Researcher: The target is a tail fiber assembly protein from the Pseudomonas fluorescens group, possibly just one domain of it.

Target sequence: MLYYSPGTCGFYDDKINSDIPKDSIEVTGEERSALLAGQGSLKVIAINSEGRPVLVDRTVPPEQVAARSDIELESRTTTANAKILLLAGRVDTLSYLLSDKSEQPAAAEIAELPVCEAQLKAWRQYSVSLGRITSSDGWPQAPAWPDIPE

The starting design, a 70-residue minibinder: MSEFEELVKEARELAEKFKEKAEKEGIDGRAQSFIDNLPEYEESGYKDEDAKELIIEFLKAFIKIAKELL

Predicted structure:
Amino acid sequence: MLYYSPGTCGFYDDKINSDIPKDSIEVTGEERSALLAGQGSLKVIAINSEGRPVLVDRTVPPEQVAARSDIELESRTTTANAKILLLAGRVDTLSYLLSDKSEQPAAAEIAELPVCEAQLKAWRQYSVSLGRITSSDGWPQAPAWPDIPE
Amino acid sequence: MSEFEELVKEARELAEKFKEKAEKEGIDGRAQSFIDNLPEYEESGYKDEDAKELIIEFLKAFIKIAKELL
């Protein structure tokens, strides 16, 4: 007979194990194999409303999820601020080069300006979305993260 | 070395790391159950070929979980 004990989180076989926990639930070979194979960092075994052991997604406490969302927002905001600063400076330099014929801008520099402007706009739009995310319906438990610009 | 013997060796090494982690952080019940049963499973695997496949499945599951939790 094959068993699962919720109390020990363990699997038992009465032909191998000398002691079977009192809270053990009889399982089939198929149930045992599926539970053993699916168990890990993403899934844990819980007892359903019918008293059967089943795989469920691992639950993180709500306050821990909220703390992770705060850290993620800080990280994304820091990256966005750095990108905006660099791109704004590059756009300013290129705009000067193109406005002053004595600087003799290269074809590559002329072509670079609209690319940097598009990138700067995308990162600014991303930063706006980050600033609004704490007011969104999914915050902080399931944030609607904006796509990271390229 | 057989698949069984290789898995037992790896499981023992991981069990030692879990004992060290348990002293610092507490122990995950999933890992504790495998660690507690390992001596009986090893002994039965050497003595009973019919049980060996069930024990191999246990050892693989423990190794997977231990690597994810360590």

Where does it sit?

Modeller: Its second and third helices lie against strands, loops and a helix near the target's N-terminus. All structures and outcomes here are computed, with no experimental test behind them.

Researcher: Rank R30A against the starting design: which binds more strongly?

Modeller: The starting design, by prediction. Binder Arg30, in helix 2, hydrogen-bonds to the target's Gly40 backbone. The mutant has no reliable pose, perhaps because alanine cannot make that bond.

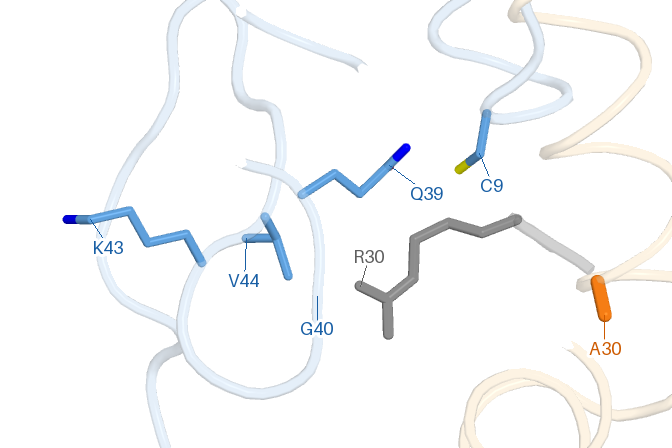
R30A overlaid on the earlier pose near target Cys9, Gln39 and Gly40, with the old side chain gray, the new orange and the target blue. Only one of the repeated predictions is pictured each time, with dashes for its possible hydrogen bonds; the description keeps to bonds found in a majority of the models.

Researcher: What happens to binding if we go with E68F?

Modeller: It is predicted to weaken. Glu68, in binder helix 3, rests against target Ser41 and hydrogen-bonds to its backbone. Phenylalanine's ring offers no equivalent bond, and the mutant's placement is uncertain.

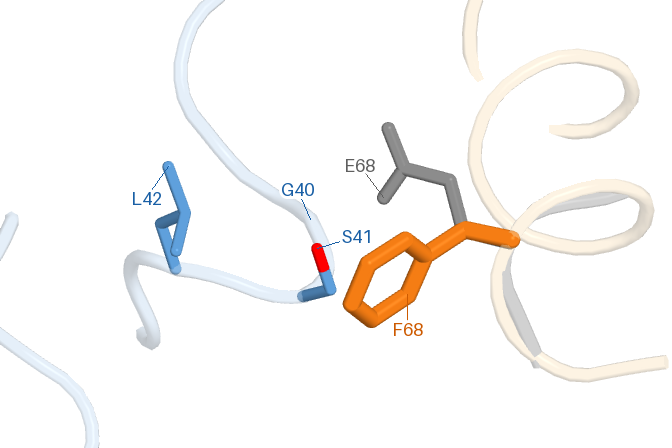
E68F overlaid on the earlier pose beside target Gly40, Ser41 and Leu42.

Researcher: Is the E40K mutant a weaker or stronger partner?

Modeller: Weaker, the model suggests. Glu40, in binder helix 2, hydrogen-bonds to target Asn17 and Ser18. Lysine turns an acceptor into a donor, which may explain why no dependable pose emerges.

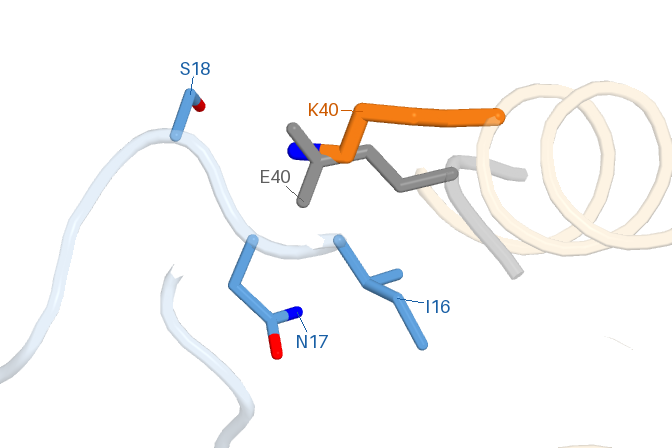
E40K overlaid on the earlier pose beside target Ile16, Asn17 and Ser18.

Researcher: What happens to binding in the E68D mutant?

Modeller: Predicted binding goes down, and the pose is unresolved. Aspartate keeps the charge but may be too short to reach the target's Ser41 backbone.

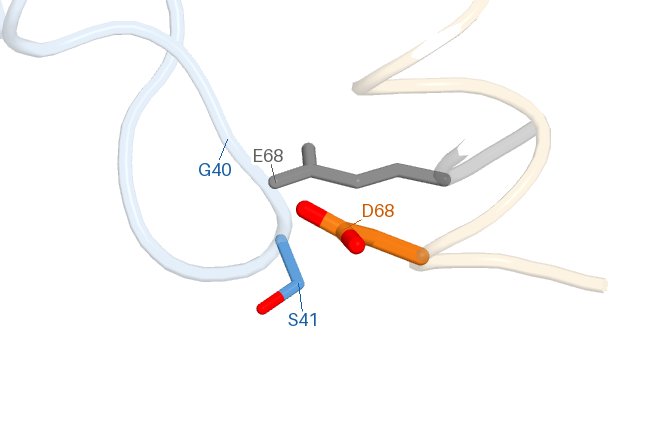
E68D with target Gly40 and Ser41.

Researcher: How does F58E rank against the parent sequence, our best design so far?

Modeller: The mutant appears stronger in the model and becomes the parent sequence. Phe58, in binder helix 3, only grazes the target. Glutamate forms a salt bridge with target Arg32 and packs against Leu36. Binder Arg30 trades its bond to target Gly40 for contact with Cys9, while binder Asn37 and Tyr41 lose bonds to target Asn17.

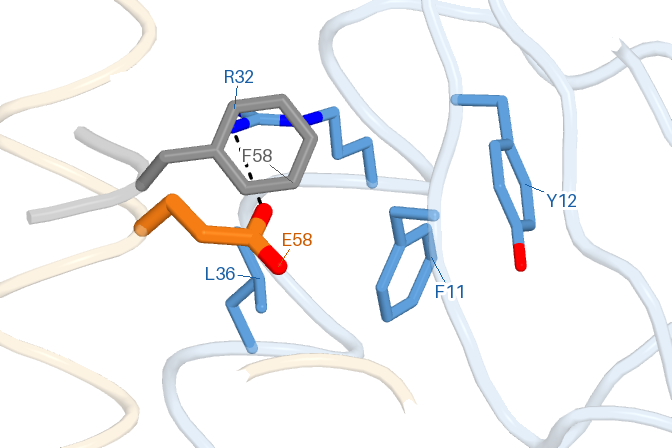
F58E with target Phe11, Arg32 and Leu36.

Researcher: And if we go with S33F?

Modeller: Predicted binding is roughly unchanged, so serine stays. Binder Ser33, in helix 2, skims the target, whereas phenylalanine covers target Cys9, Gly10 and Tyr12. Binder Glu40 loses bonds to target Asn17 and Ser18, possibly cancelling the gain.

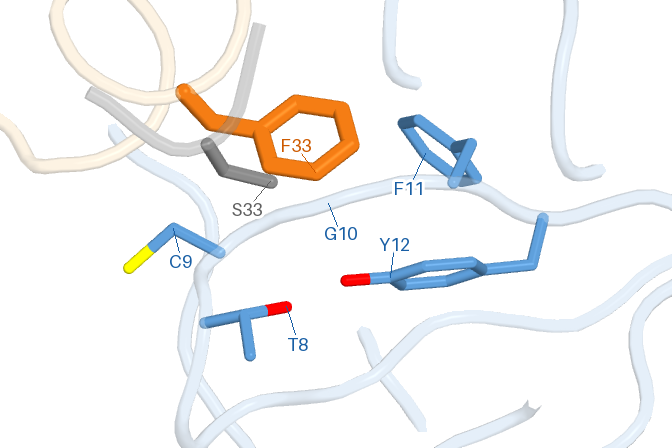
S33F with target Cys9, Gly10 and Tyr12.

Researcher: Does E57N make a weaker or stronger partner?

Modeller: Weaker, by prediction, with no trustworthy pose. Glu57, in binder helix 3, forms a salt bridge with target Arg32 and hydrogen-bonds to target Ser33. Asparagine probably lacks the necessary charge and reach.

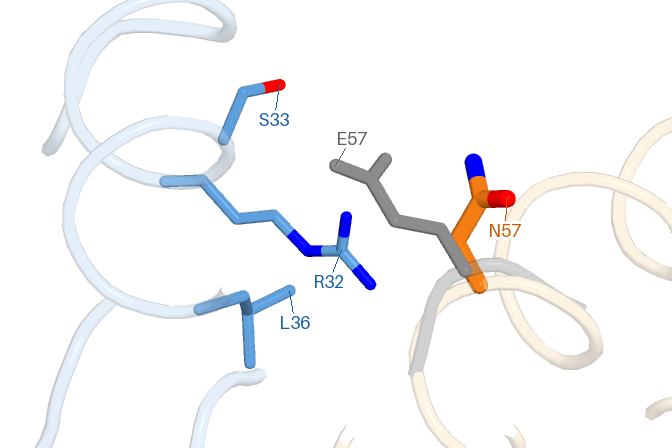
E57N with target Arg32, Ser33 and Leu36.

Researcher: What happens in the G26E mutant?

Modeller: Modelled binding goes up, and the replacement is kept. Neither residue at this binder loop position touches the target consistently. Binder Arg30 gains a hydrogen bond to the target's Cys9 backbone, so the effect may be indirect.

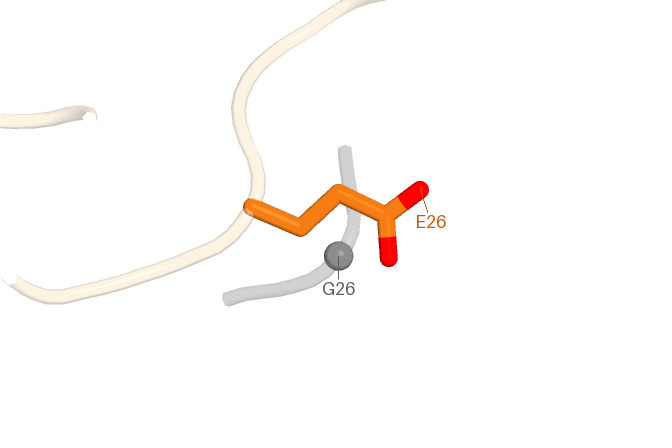
G26E, with no target residue close enough to draw.

Researcher: Rank I65M against the parent sequence.

Modeller: The mutant is predicted to bind more strongly and is carried forward. Both side chains pack against target Gln39 from binder helix 3. Binder Glu57 gains packing against target Ser33 and Leu36, while binder Lys64 loses its bond to the Gln39 backbone. Flexible methionine may let the helix settle better.

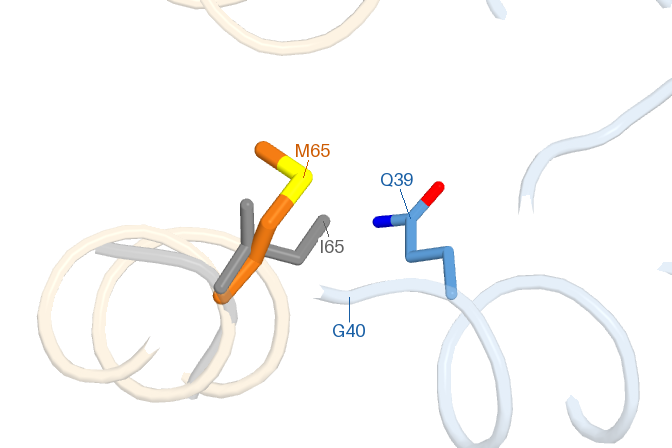
I65M with target Gln39 and Gly40.

Researcher: What if we go with S33T?

Modeller: Binding is expected to weaken. Unlike binder Ser33, threonine hydrogen-bonds to the target's Thr8 backbone and packs against Gly10. However, binder Arg30 loses its bond to target Cys9, which may cost more than threonine adds.

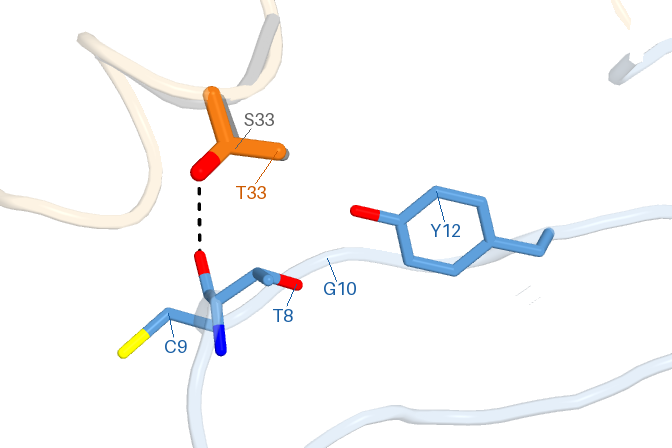
S33T with target Thr8, Cys9 and Gly10.

Researcher: Is the L54I mutant a weaker or stronger partner?

Modeller: Neither, the model suggests, so leucine stays. From binder helix 3, both isomers pack against target Ile16 and bond through their backbone to target Arg32. Binder Arg30 loses packing against target Gln39, at no evident cost.

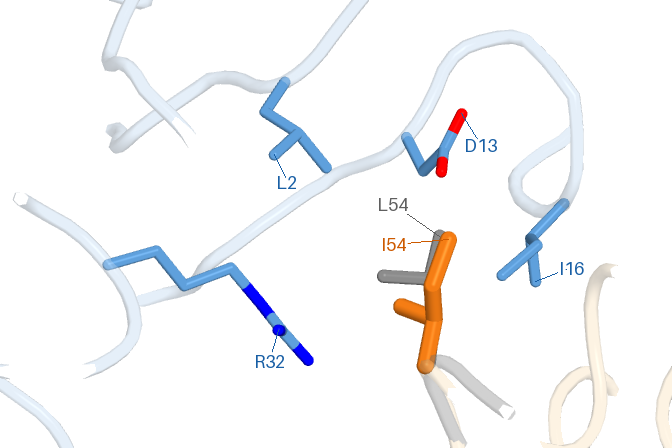
L54I with target Ile16 and Arg32.

Researcher: What happens to binding with A51P?

Modeller: It falls sharply in the prediction. Proline still touches target Ile16, as alanine does, but may distort binder helix 3. Binder Arg30 shifts from target Cys9 and Phe11 to the Gly40 and Lys43 backbones, and binder Asp28 loses its salt bridge with target Arg58.

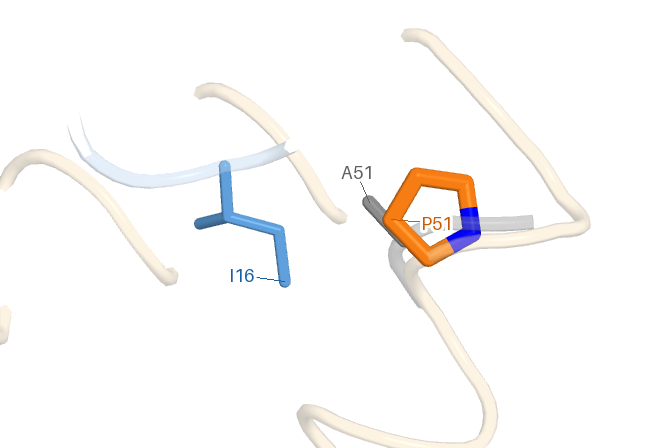
A51P with target Ile16.

Researcher: Which binds more strongly, the E58F reversion or the parent sequence?

Modeller: The parent sequence, by prediction. Phenylalanine gives up the salt bridge with target Arg32 and hardly reaches Leu36. Binder Arg30 shifts as before, and Asp28 again loses its partner. Both directions of this swap point to glutamate suiting the neighbouring arginine.

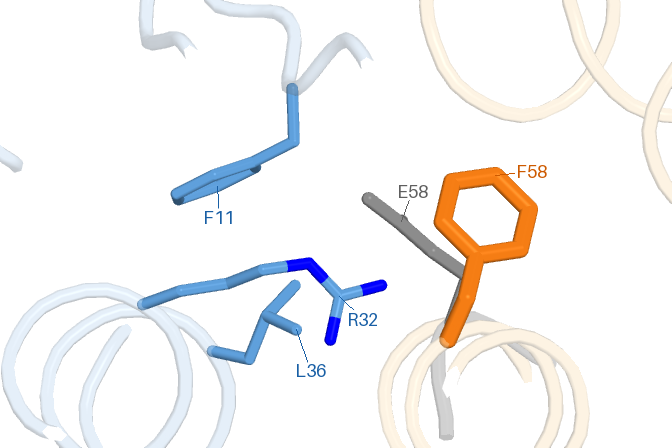
E58F with target Phe11, Arg32 and Leu36.

Researcher: What happens if we go with E57M?

Modeller: Predicted binding gets much weaker. Methionine still packs against target Ser33 but loses the hydrogen bond, the Arg32 salt bridge and the Leu36 contact. Binder Arg30 shifts again, nearing the like-charged target Arg58, which loses binder Asp28. Since asparagine also fares worse here, the negative charge probably matters.

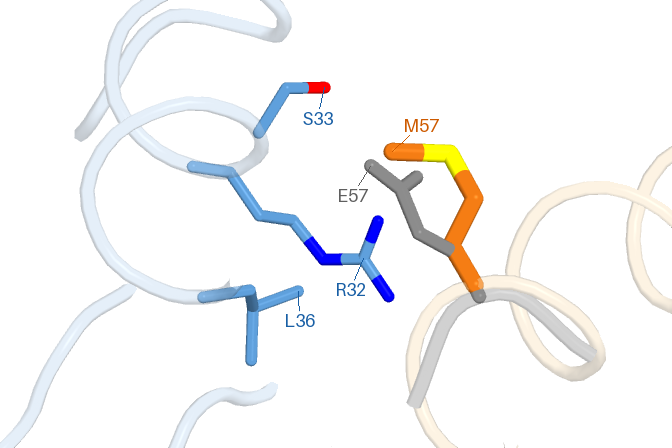
E57M with target Arg32, Ser33 and Leu36.

Researcher: Is the E25R mutant weaker or stronger?

Modeller: Far weaker, according to the model. Glu25, in a binder loop, only brushes target Gln64, and arginine makes no lasting contact, so local contacts don't explain the drop. Binder Arg30 again leaves target Cys9 and Phe11 and loses its bond to Gln39.

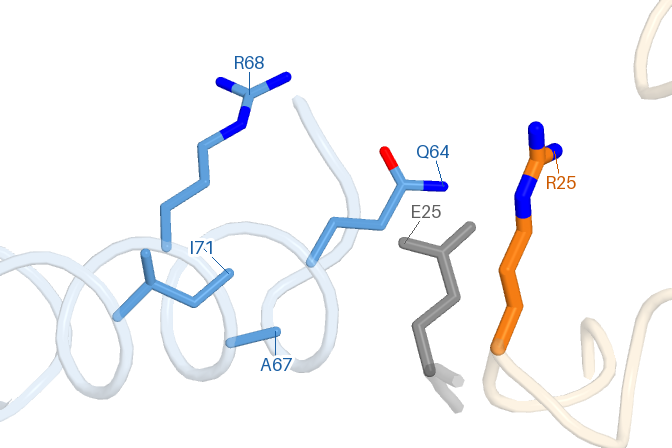
E25R with target Gln64, Ala67 and Arg68.

Researcher: What happens in the R30M mutant?

Modeller: Modelled binding drops steeply. Binder Arg30 now hydrogen-bonds to target Gln39 and the Cys9 backbone, and packs against both, plus Phe11 and Ile45. Methionine keeps only the Phe11 and Gln39 packing. Like the alanine result, this suggests arginine's polar tip is needed.

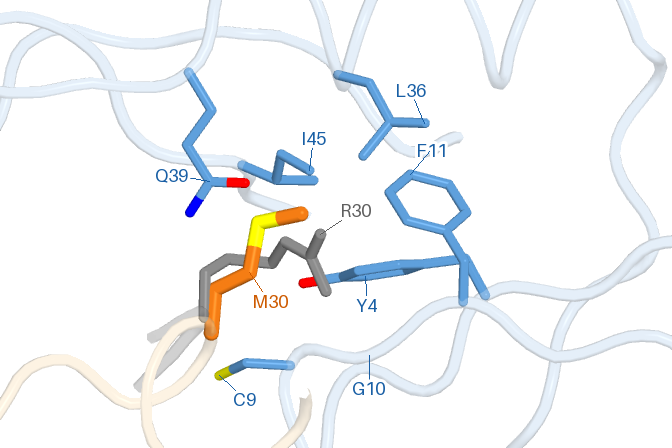
R30M with target Cys9, Phe11, Gln39 and Ile45.

Researcher: Rank N37Q against the parent sequence.

Modeller: The mutant appears stronger in the model and takes over. Asn37, in binder helix 2, scarcely meets target Tyr12. Glutamine, one carbon longer, packs against it and hydrogen-bonds to the target's Phe11 backbone, so reach is the likely advantage.

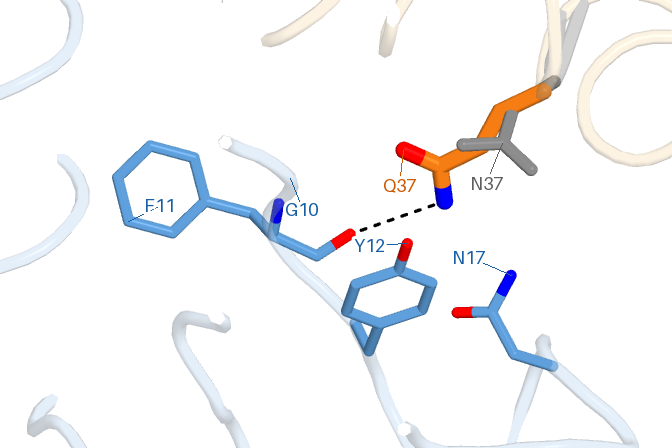
N37Q with target Phe11 and Tyr12.

Researcher: And if we go with S33N?

Modeller: Predicted binding improves, and the replacement stays. Binder Ser33 by now bonds to the target's Gly10 backbone. Asparagine instead bonds to target Tyr12 and to Thr8's side chain and backbone, while packing against Thr8, Cys9 and Gly10. Binder Gln37 also gains a bond to target Asn17. The amide may succeed by adding polar contacts without the losses that accompany threonine or phenylalanine.

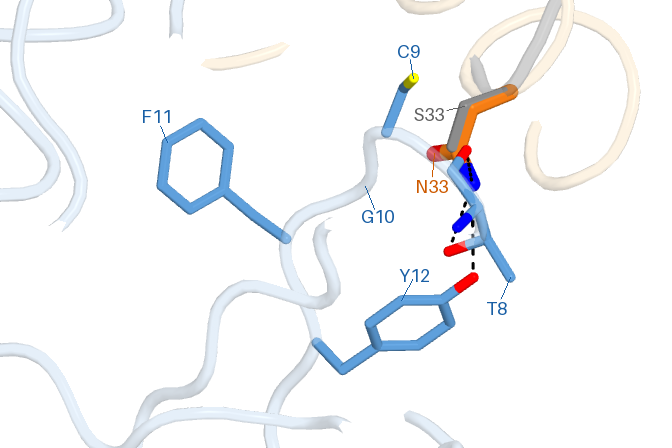
S33N with target Thr8, Cys9, Gly10 and Tyr12.

Researcher: Which design comes out best overall?

Modeller: The one carrying G26E/S33N/N37Q/F58E/I65M. It is predicted to bind far more strongly than the start, with a confidently modelled interface.

Its sequence: MSEFEELVKEARELAEKFKEKAEKEEIDGRAQNFIDQLPEYEESGYKDEDAKELIIEELKAFIKMAKELL

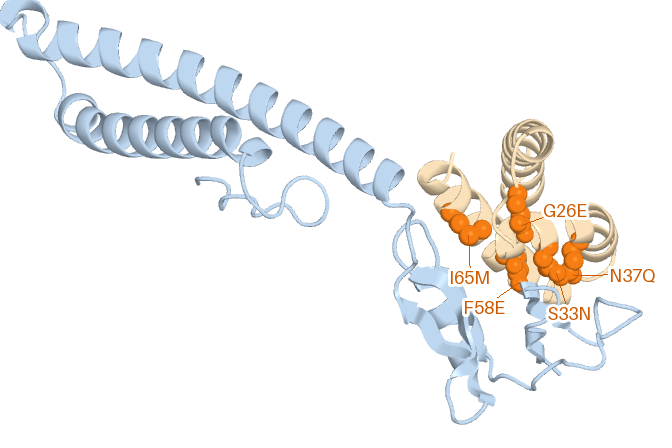
The final complex, with the target pale blue, the binder pale orange and the replaced side chains as orange spheres.

Researcher: So what does this target want from a binder?

Modeller: On binder helix 2, the predictions favor hydrogen-bonding side chains with enough reach: Arg30 for target Cys9 and Gln39, Asn33 for Thr8 and Tyr12, Gln37 for Phe11 and Asn17, and Glu40 for Ser18. On helix 3, they favor glutamates at 57 and 58 facing target Arg32, Glu68 reaching Ser41, and methionine at 65 against Gln39. Binder Tyr41, Ala51, Leu54 and Ile55 cover target Ile16, with isoleucine tolerated at 54. In the binder's loop, Asp28 pairs with target Arg58, and glutamates at 25 and 26 seem to help indirectly.

The predictions argue against hydrophobic replacements at binder positions 30, 57, 58 and 68, shorter side chains at 57 and 68, charge reversal at 25 or 40, threonine at 33 and proline at 51.